# A nanobody at the surface of the FMN reductase RutF

The target, FMN reductase (NADH) RutF: MDISVNHAPHIIPVIDRQAFRDGMSRVGAAVHIITTAGVAGRAGFTATAVTSVSDDPPTVLVCLNRTGRTASVLTENQVFCVNTLAAAHQPLADVFAGRGGLAGEERFGHGEWDSLATGAPALVGALVAFDCRVVDFRPVATHQILIGQVEAVRLGPSQPALLYAERAYRQL

The starting nanobody (VHH): EVQLVESGGGLVQPGRSLTLSCAASGFTISSYLMGWYRQAPGKQRELVAAIDGDGTYYADSVKGRFTISRDNAKNSIYLQMNSLRPEDTALYYCAAEDPIQSLTYWGQGTQVTVSS

Co-folded model of the target and the binder:
């Protein structure tokens, strides 16, 4: 054990995880379905951990758990589409969150999907689809951050957005 | 309310086996990424094994020795640990990842000690 400047016991305390989850429940966020396709097959999952990074070049990030088929498929394919959902897409968000027990390719039997530039599935009628190529990633704790440069954008019809807050779907 | 309750830990000799159990309540495990993590004193918590609707996943250090399984009717997951080694000594936690916000629920842990 290294006792430099008497900091040996300064492992940063982990706050109560329930307190963190409660805090995150107050943070309203848009709901998306993140999709990928390529040599490893198709996969997709519902997520709120998406944000813009820059518009020069157009860049977004996505966070996802490092474990599981979806993470490995996305990492192998190196492309993804961010499909931002309208309130009317709530049943589809549930499918891609795993409700009803559908997994993998079965999920794509719900919704209408085409593609833009990368081959990643793009949801017909999403508020917006950002079609991306992975340009970087970084493992952090249990998750990884994927950085994607946007290769195509498709705007869908304007309609109320699907949000998630206070552990429930909301709309704007 | 979401709860995860681990059981099955104990003191065992090297080379022996244990089965850990985790019973979940307050949610249905079939739609979650469920997993076992472990933490030895002074070390970071590390993934051991995980299971979801697509399959099972293992840390390299346990492949071939540990098996994760799921029983949806009992809303439980299990970890069969064979050929135990002293370095497997740790507090073992059951975990469930909320699929929408990517947040993790944790149990309180069950101790596994491998020692002669």
């Amino acid at each position: 054990m290294d006792i430099s400047v008497n900091h040996a016991p300064h492992i940063i305390p982990v706050i109560d995880r329930q307190a963190f989850r409660d805090g995150m429940s107050r943070v309203g966020a848009a709901v998306h379905i993140i999709t990928t396709a390529g040599v490893a097959g198709r996969a997709g999952f519902t997520a709120t951990a998406v944000t813009s990074v820059s518009d020069d070049p157009p860049t977004v990030l996505v966070c996802l758990n490092r474990t599981g088929r979806t993470a490995s498929v996305l990492t192998e394919n190196q492309v993804f589409c961010v499909n931002t959902l309208a309130a009317a897409h709530q049943p589809l968000a549930d499918v891609f969150a795993g409700r009803g027990g559908l997994a993998g390719e079965e999920r794509f039997g719900h919704g209408e999907w085409d593609s833009l530039a990368t081959g990643a599935p793009a949801l017909v009628g999403a508020l917006v689809a950002f079609d991306c190529r992975v340009v970087d990633f970084r493992p952090v704790a249990t998750h990884q951050i994927l950085i994607g440069q946007v290769e195509a954008v498709r705007l869908g019809p304007s309609q109320p957005a699907l949000l998630y807050a206070e552990r429930a779907y909301r709309q704007l | 309310e979401v709860q995860l309750v681990e059981s099955g830990g104990g003191l065992v000799q090297p080379g022996r086996s244990l089965t850990l159990s985790c019973a979940a309540s307050g949610f249905t495990i079939s739609s979650y990424l469920m997993g076992w993590y472990r933490q030895a004193p002074g070390k970071q918590r590390e993934l051991v094994a995980a299971i979801d609707g697509d399959g099972t996943y293992y840390a390299d250090s346990v492949k071939g020795r540990f098996t994760i399984s799921r029983d949806n009717a009992k809303n439980s997951i299990y970890l069969q640990m064979n050929s135990l080694r002293p370095e497997d000594t740790a507090l073992y936690y059951c975990a469930a990842e909320d699929p929408i916000q990517s947040l993790t629920y944790w149990g309180q842990g069950t101790q596994v000690t491998v020692s002669s």

Residues are numbered sequentially along each chain, without an antibody numbering scheme. All structures and effects described here came from a computational model, and although plausible, they were not verified by experiment.

## The site

The site combined helix, strand and loop. A target helix presented R17, R21 and M24 to the end of the nanobody's third binding loop, CDR3, and to the framework just after it. The middle of CDR3 met target strand residues N65, H143, Y164 and Y169. CDR2 lay against the target segment from T67 to R69, and CDR1 touched target G98. The framework also reached target T67 and T142.

Each variant carried one mutation and was compared with the incumbent, the best design up to that point.

## Around target R69 and the R21 helix

The first mutation, D54N in CDR2, was predicted to impair binding. Binder D54 had rested against target R69, placing a negative side chain beside a positive one. Asparagine has nearly the same shape but no charge, so a lost electrostatic attraction was a plausible cause. The model could not place the variant reliably, which left its new contacts unknown.

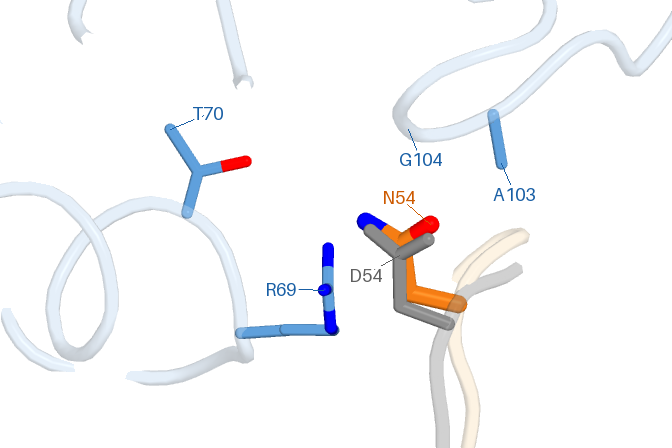
Close-up of D54N with target R69, T70, A103 and G104, showing the old side chain in gray, the new one in orange and the target's residues in blue. In every panel, a dashed line is a polar contact in that particular model; a bond that most other predictions lack is treated as absent in the text.

D54Y, at the same position, was also predicted to impair binding. An aromatic ring can stack against arginine, but no dependable binding geometry emerged to show tyrosine doing so with target R69. The larger side chain apparently did not make up for the missing carboxylate.

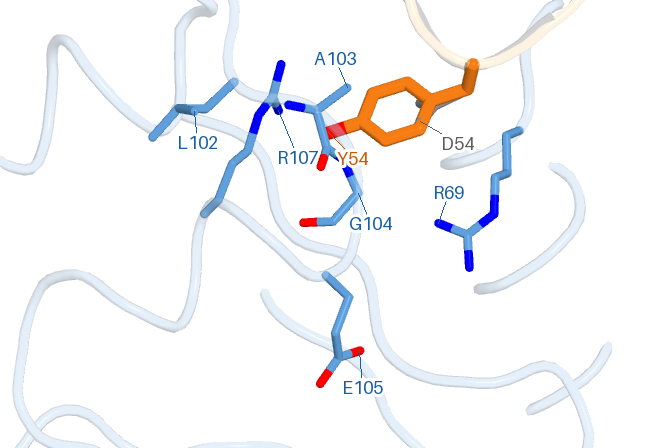
D54Y, laid onto the incumbent's pose, near target R69, A103, G104 and R107.

In CDR3, L103E was predicted to weaken binding. The binder's leucine had lain against target R21 and M24. Glutamate might seem a natural partner for arginine, but the stem of arginine and the side chain of methionine both offer nonpolar surface. A charge probably suited that patch less well than leucine, although the variant's position was too uncertain to confirm this.

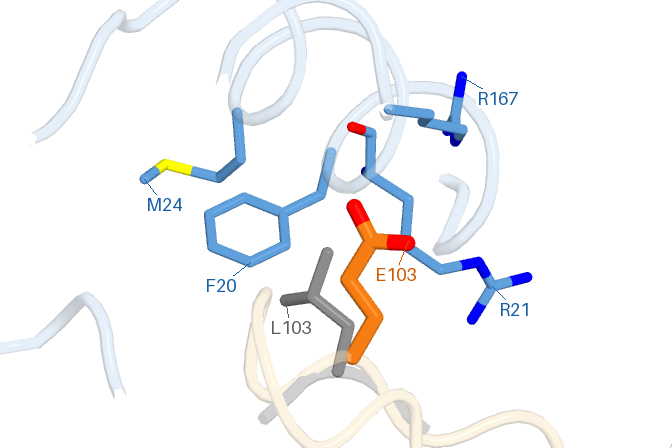
L103E beside target F20, R21, M24 and R167.

Binding was predicted to suffer with A50I, at the start of CDR2. The alanine had only grazed target T67. Such a light contact can mean there is space to fill, but the model found no convincing arrangement with isoleucine. There may have been too little room for a branched side chain.

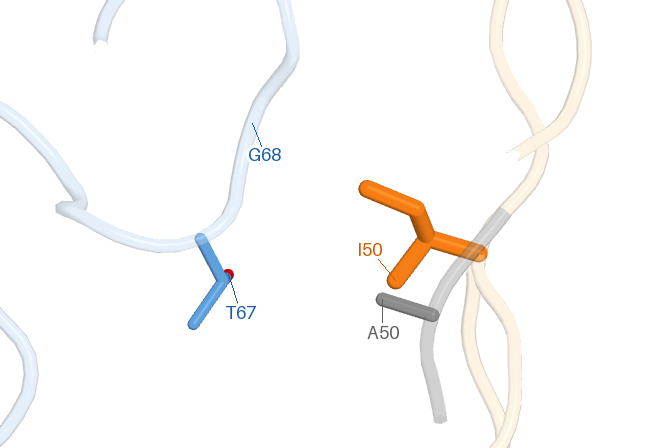
A50I next to target T67 and G68.

The CDR2 mutation D52N was predicted to impair binding. Binder D52 had made only marginal contact with target G68 and R69, and the variant could not be positioned with confidence, so contacts did not explain the result. Because charges interact at a distance, the aspartate may have helped attract target R69 without close packing.

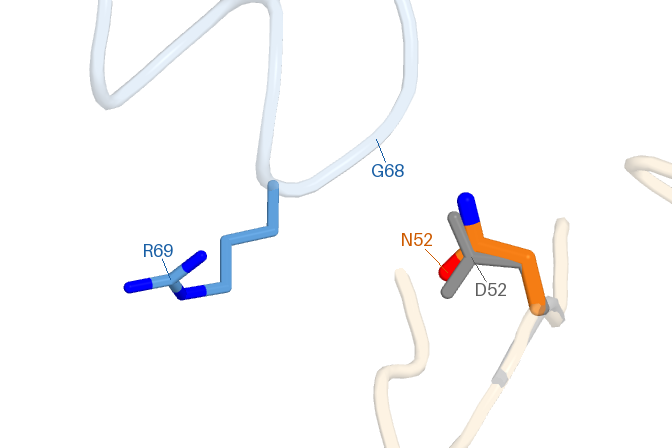
D52N, superimposed on the incumbent's pose, with target G68 and R69.

With D54L, the prediction was again impaired binding. Leucine replaced the carboxylate beside target R69 with a hydrocarbon, and the resulting complex was poorly defined. An amide, an aromatic ring and an aliphatic group had now all fared worse than aspartate here. The simplest inference was that the negative charge mattered.

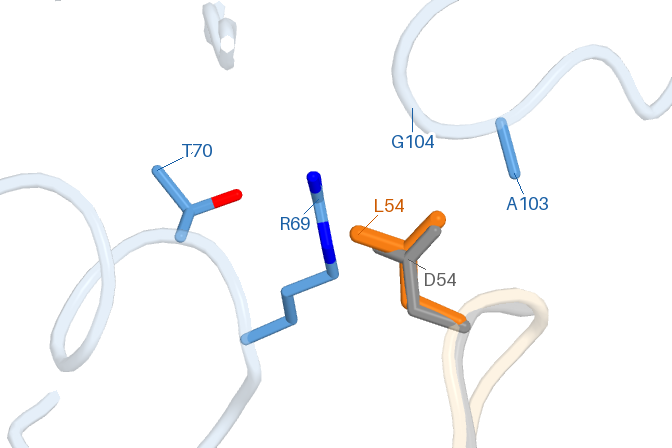
D54L, overlaid on the incumbent's pose, among target R69, T70, A103 and G104.

Y57S, further along CDR2, was predicted to impair binding. The tyrosine had stretched across target T67, G68 and R69 and hydrogen-bonded to the R69 backbone. Glycine leaves the main chain exposed, making a good resting place for a flat ring. Serine retained a hydroxyl but presumably could neither cover that surface nor reach the same partner; the model gave no trustworthy view of it.

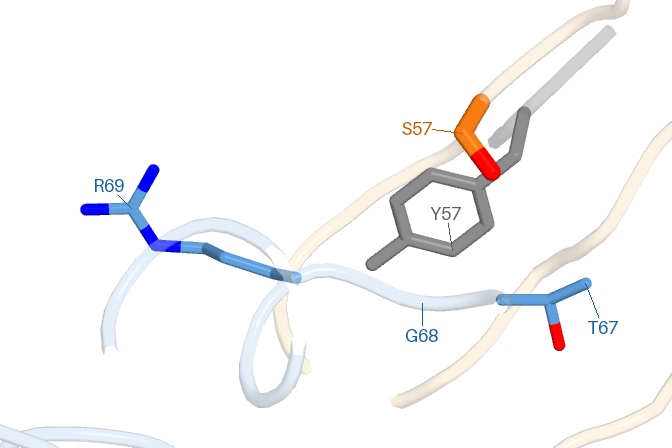
Y57S facing target T67, G68 and R69.

## CDR3, CDR1 and the target's strands

The CDR3 mutation E97Q was predicted to impair binding relative to the starting design, which was still the incumbent. Binder E97 had leaned on target N65 and formed hydrogen bonds with both N65 and H143. Glutamine preserved the bulk while removing the charge and exchanging an acceptor oxygen for a donor group. That may have upset the hydrogen bonds, though no reliable structure was available to check.

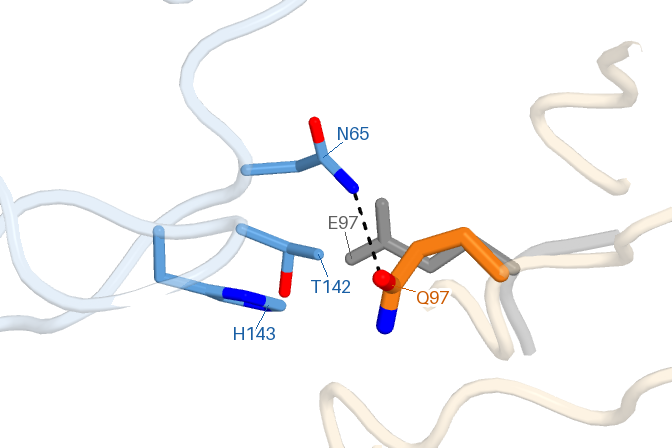
E97Q with target N65, T142 and H143.

Weaker binding was predicted for Q101R, in the middle of CDR3. The glutamine had hydrogen-bonded to the backbone of target M24 and touched target Y164. Arginine is longer and positively charged, and it may have been hard to accommodate at a site already bearing several arginines. Where it would settle remained unresolved.

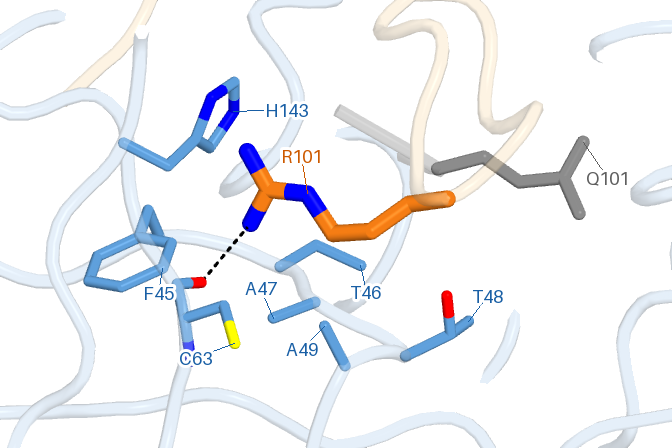
Q101R near target T46, A47, T48, A49, C63 and H143.

One residue earlier, I100L was predicted to impair binding. Binder I100 had nestled against the rings of target Y164 and Y169. Leucine has the same atoms and similar hydrophobicity, but branches one carbon further from the backbone. The variant lacked a well-determined placement, so a need for isoleucine's particular shape was only a tentative explanation.

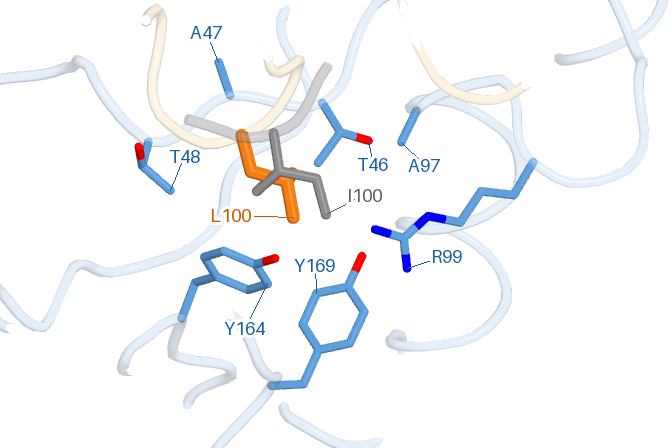
I100L among target T46, T48, A97, Y164 and Y169.

Back in CDR2, Y57T was predicted to impair binding, as serine had been. Threonine offered one more methyl group than serine, but was still much shorter than the tyrosine that had spanned target T67 to R69. Neither variant gave a credible complex. Together they suggested that a hydroxyl was not enough without the ring's surface and reach.

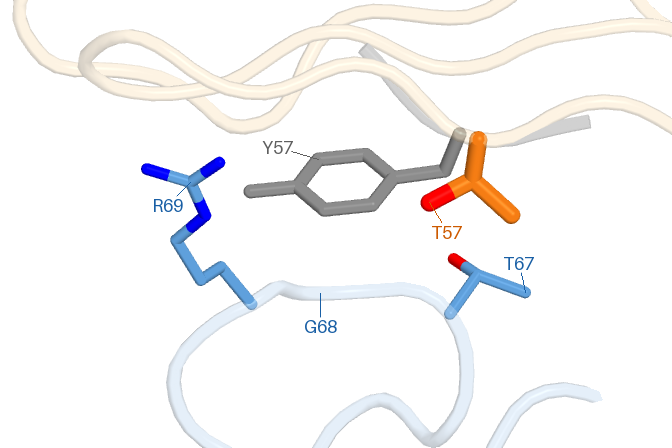
Y57T alongside target T67, G68 and R69.

For S31Q in CDR1, the model predicted impaired binding. The small serine had sat against target G98, where the lack of a side chain allows a close approach. Glutamine may have been too long for that spot, but its contacts could not be established.

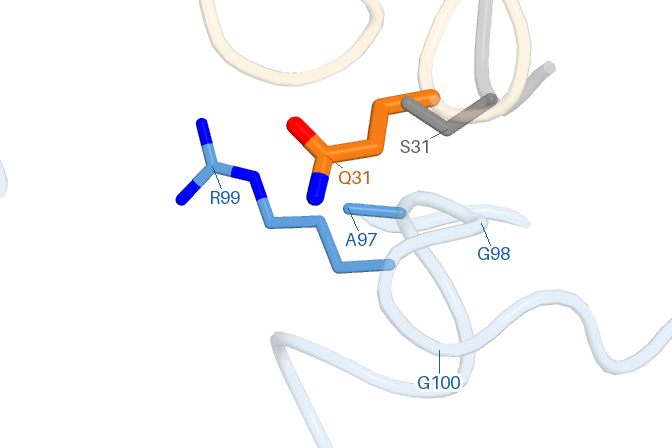
S31Q opposite target A97, G98, R99 and G100.

E97G, in CDR3, was predicted to improve binding greatly, and this variant became the incumbent. Glycine gave up the glutamate's hydrogen bonds to target N65 and H143 and merely brushed N65. Binder S102 also lost its side-chain and backbone hydrogen bonds to target H143, while binder I100 gained packing against target T46.

The lost hydrogen bonds alone would have suggested the opposite outcome. One interpretation was that removing the long polar side chain let CDR3 settle better, through extra room, greater backbone freedom or a lower cost of shedding water. That reading also fitted E97Q, which had removed the charge but kept the polar bulk.

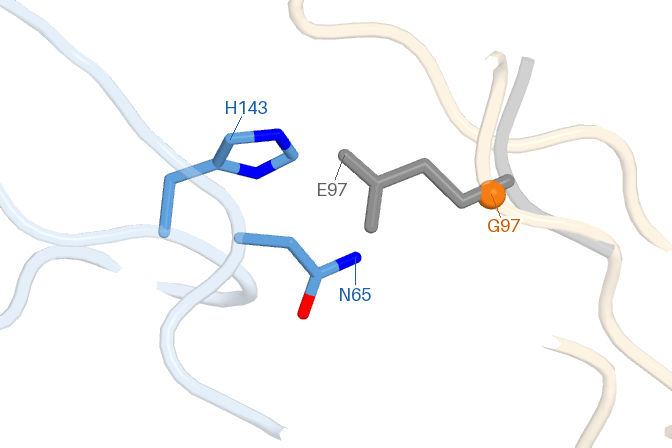
E97G with target N65 and H143.

Made on the new incumbent, S102N was predicted to impair binding severely. Although its hydrogen bonds had gone, this CDR3 serine had still been in contact with target H143. The larger asparagine may have crowded the histidine and displaced the loop, but the model reached no firm arrangement that could show this. Serine was retained.

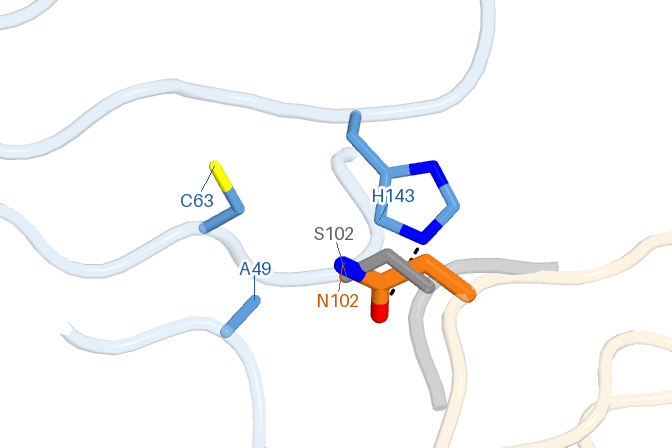
S102N near target A49, C63 and H143.

## Target A103 and the tyrosine patch

The CDR2 mutation G53V was predicted to improve binding, and it was carried forward with E97G. Glycine had scarcely reached target A103, whereas valine packed against it. Elsewhere, binder S102 lost its packing with target H143. The new nonpolar contact between valine and alanine probably outweighed that loss. This also suggested that the trouble with S102N had lain more in what asparagine added than in any contact serine supplied.

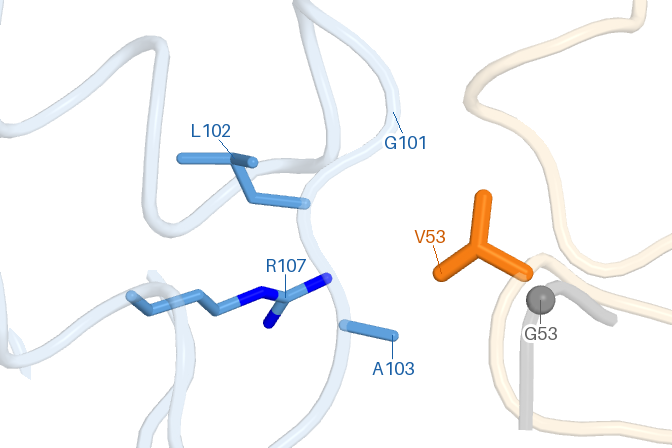
G53V beside target G101, L102, A103 and R107.

I100T, in CDR3, was predicted to impair binding sharply, and the incumbent stood. In that incumbent, binder I100 packed against target T46, Y164 and Y169, and its backbone hydrogen-bonded to the backbone of target T48. Threonine kept only the contact with Y164. It branches at the same carbon as isoleucine but is smaller and more polar, so it probably filled the patch too poorly to hold the main chain in place. Taken with I100L, this pointed to a need for both nonpolar volume and a specific shape.

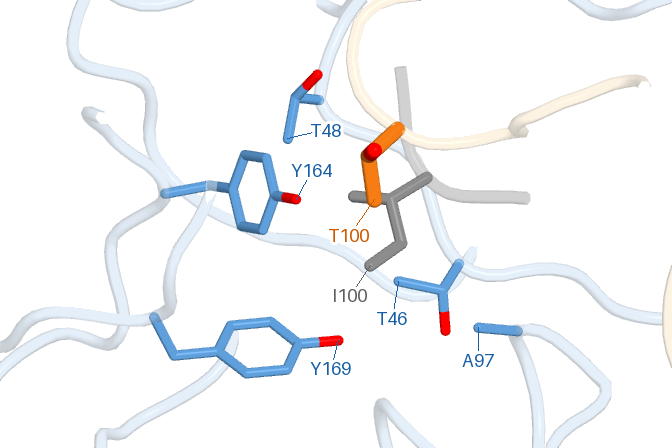
I100T among target T46, T48, A97, Y164 and Y169.

## The whole interface

The best design overall combined G53V and E97G, and was predicted to bind far better than the starting nanobody.

Its sequence: EVQLVESGGGLVQPGRSLTLSCAASGFTISSYLMGWYRQAPGKQRELVAAIDVDGTYYADSVKGRFTISRDNAKNSIYLQMNSLRPEDTALYYCAAGDPIQSLTYWGQGTQVTVSS

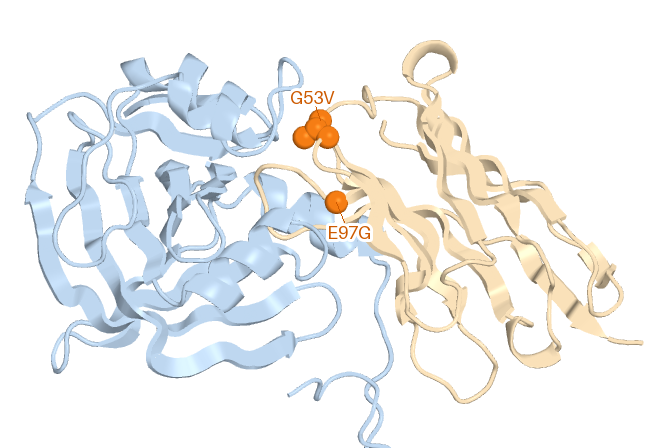
The whole final complex, with the target in pale blue, the binder in pale orange and the side chains that differ from the start as orange spheres.

In CDR3, the predictions favored isoleucine at binder position 100, seated against target T46, Y164 and Y169 with its backbone bonded to T48. They preferred glycine at binder position 97 to either glutamate or glutamine, even at the price of hydrogen bonds. Binder L103 supplied a nonpolar partner for target F20, R21 and M24, while a neutral glutamine at binder position 101 and a small serine at 102 each did better than the one alternative tried.

In CDR2, the predictions favored aspartates at binder positions 52 and 54 near target R69, a compact hydrophobic valine at 53 against target A103, and a tyrosine at 57 lying over target T67 and G68 and bonding to the R69 backbone. In CDR1, they preferred the small S31 beside target G98. Binder L33, Y37, Q44, L47 and T104 to W106 also made contacts in the final model, and binder R45 sat near the like-charged target R17, but none of these positions was varied.

The changes the predictions argued against were neutralizing the CDR2 aspartates, shortening binder Y57, reshaping or shrinking binder I100, introducing arginine at binder position 101 or glutamate at 103, and enlarging the small binder residues at 31, 50 and 102. Overall, they favored closely fitted nonpolar side chains, negative charge near target R69, and small residues where the loops appeared to need room.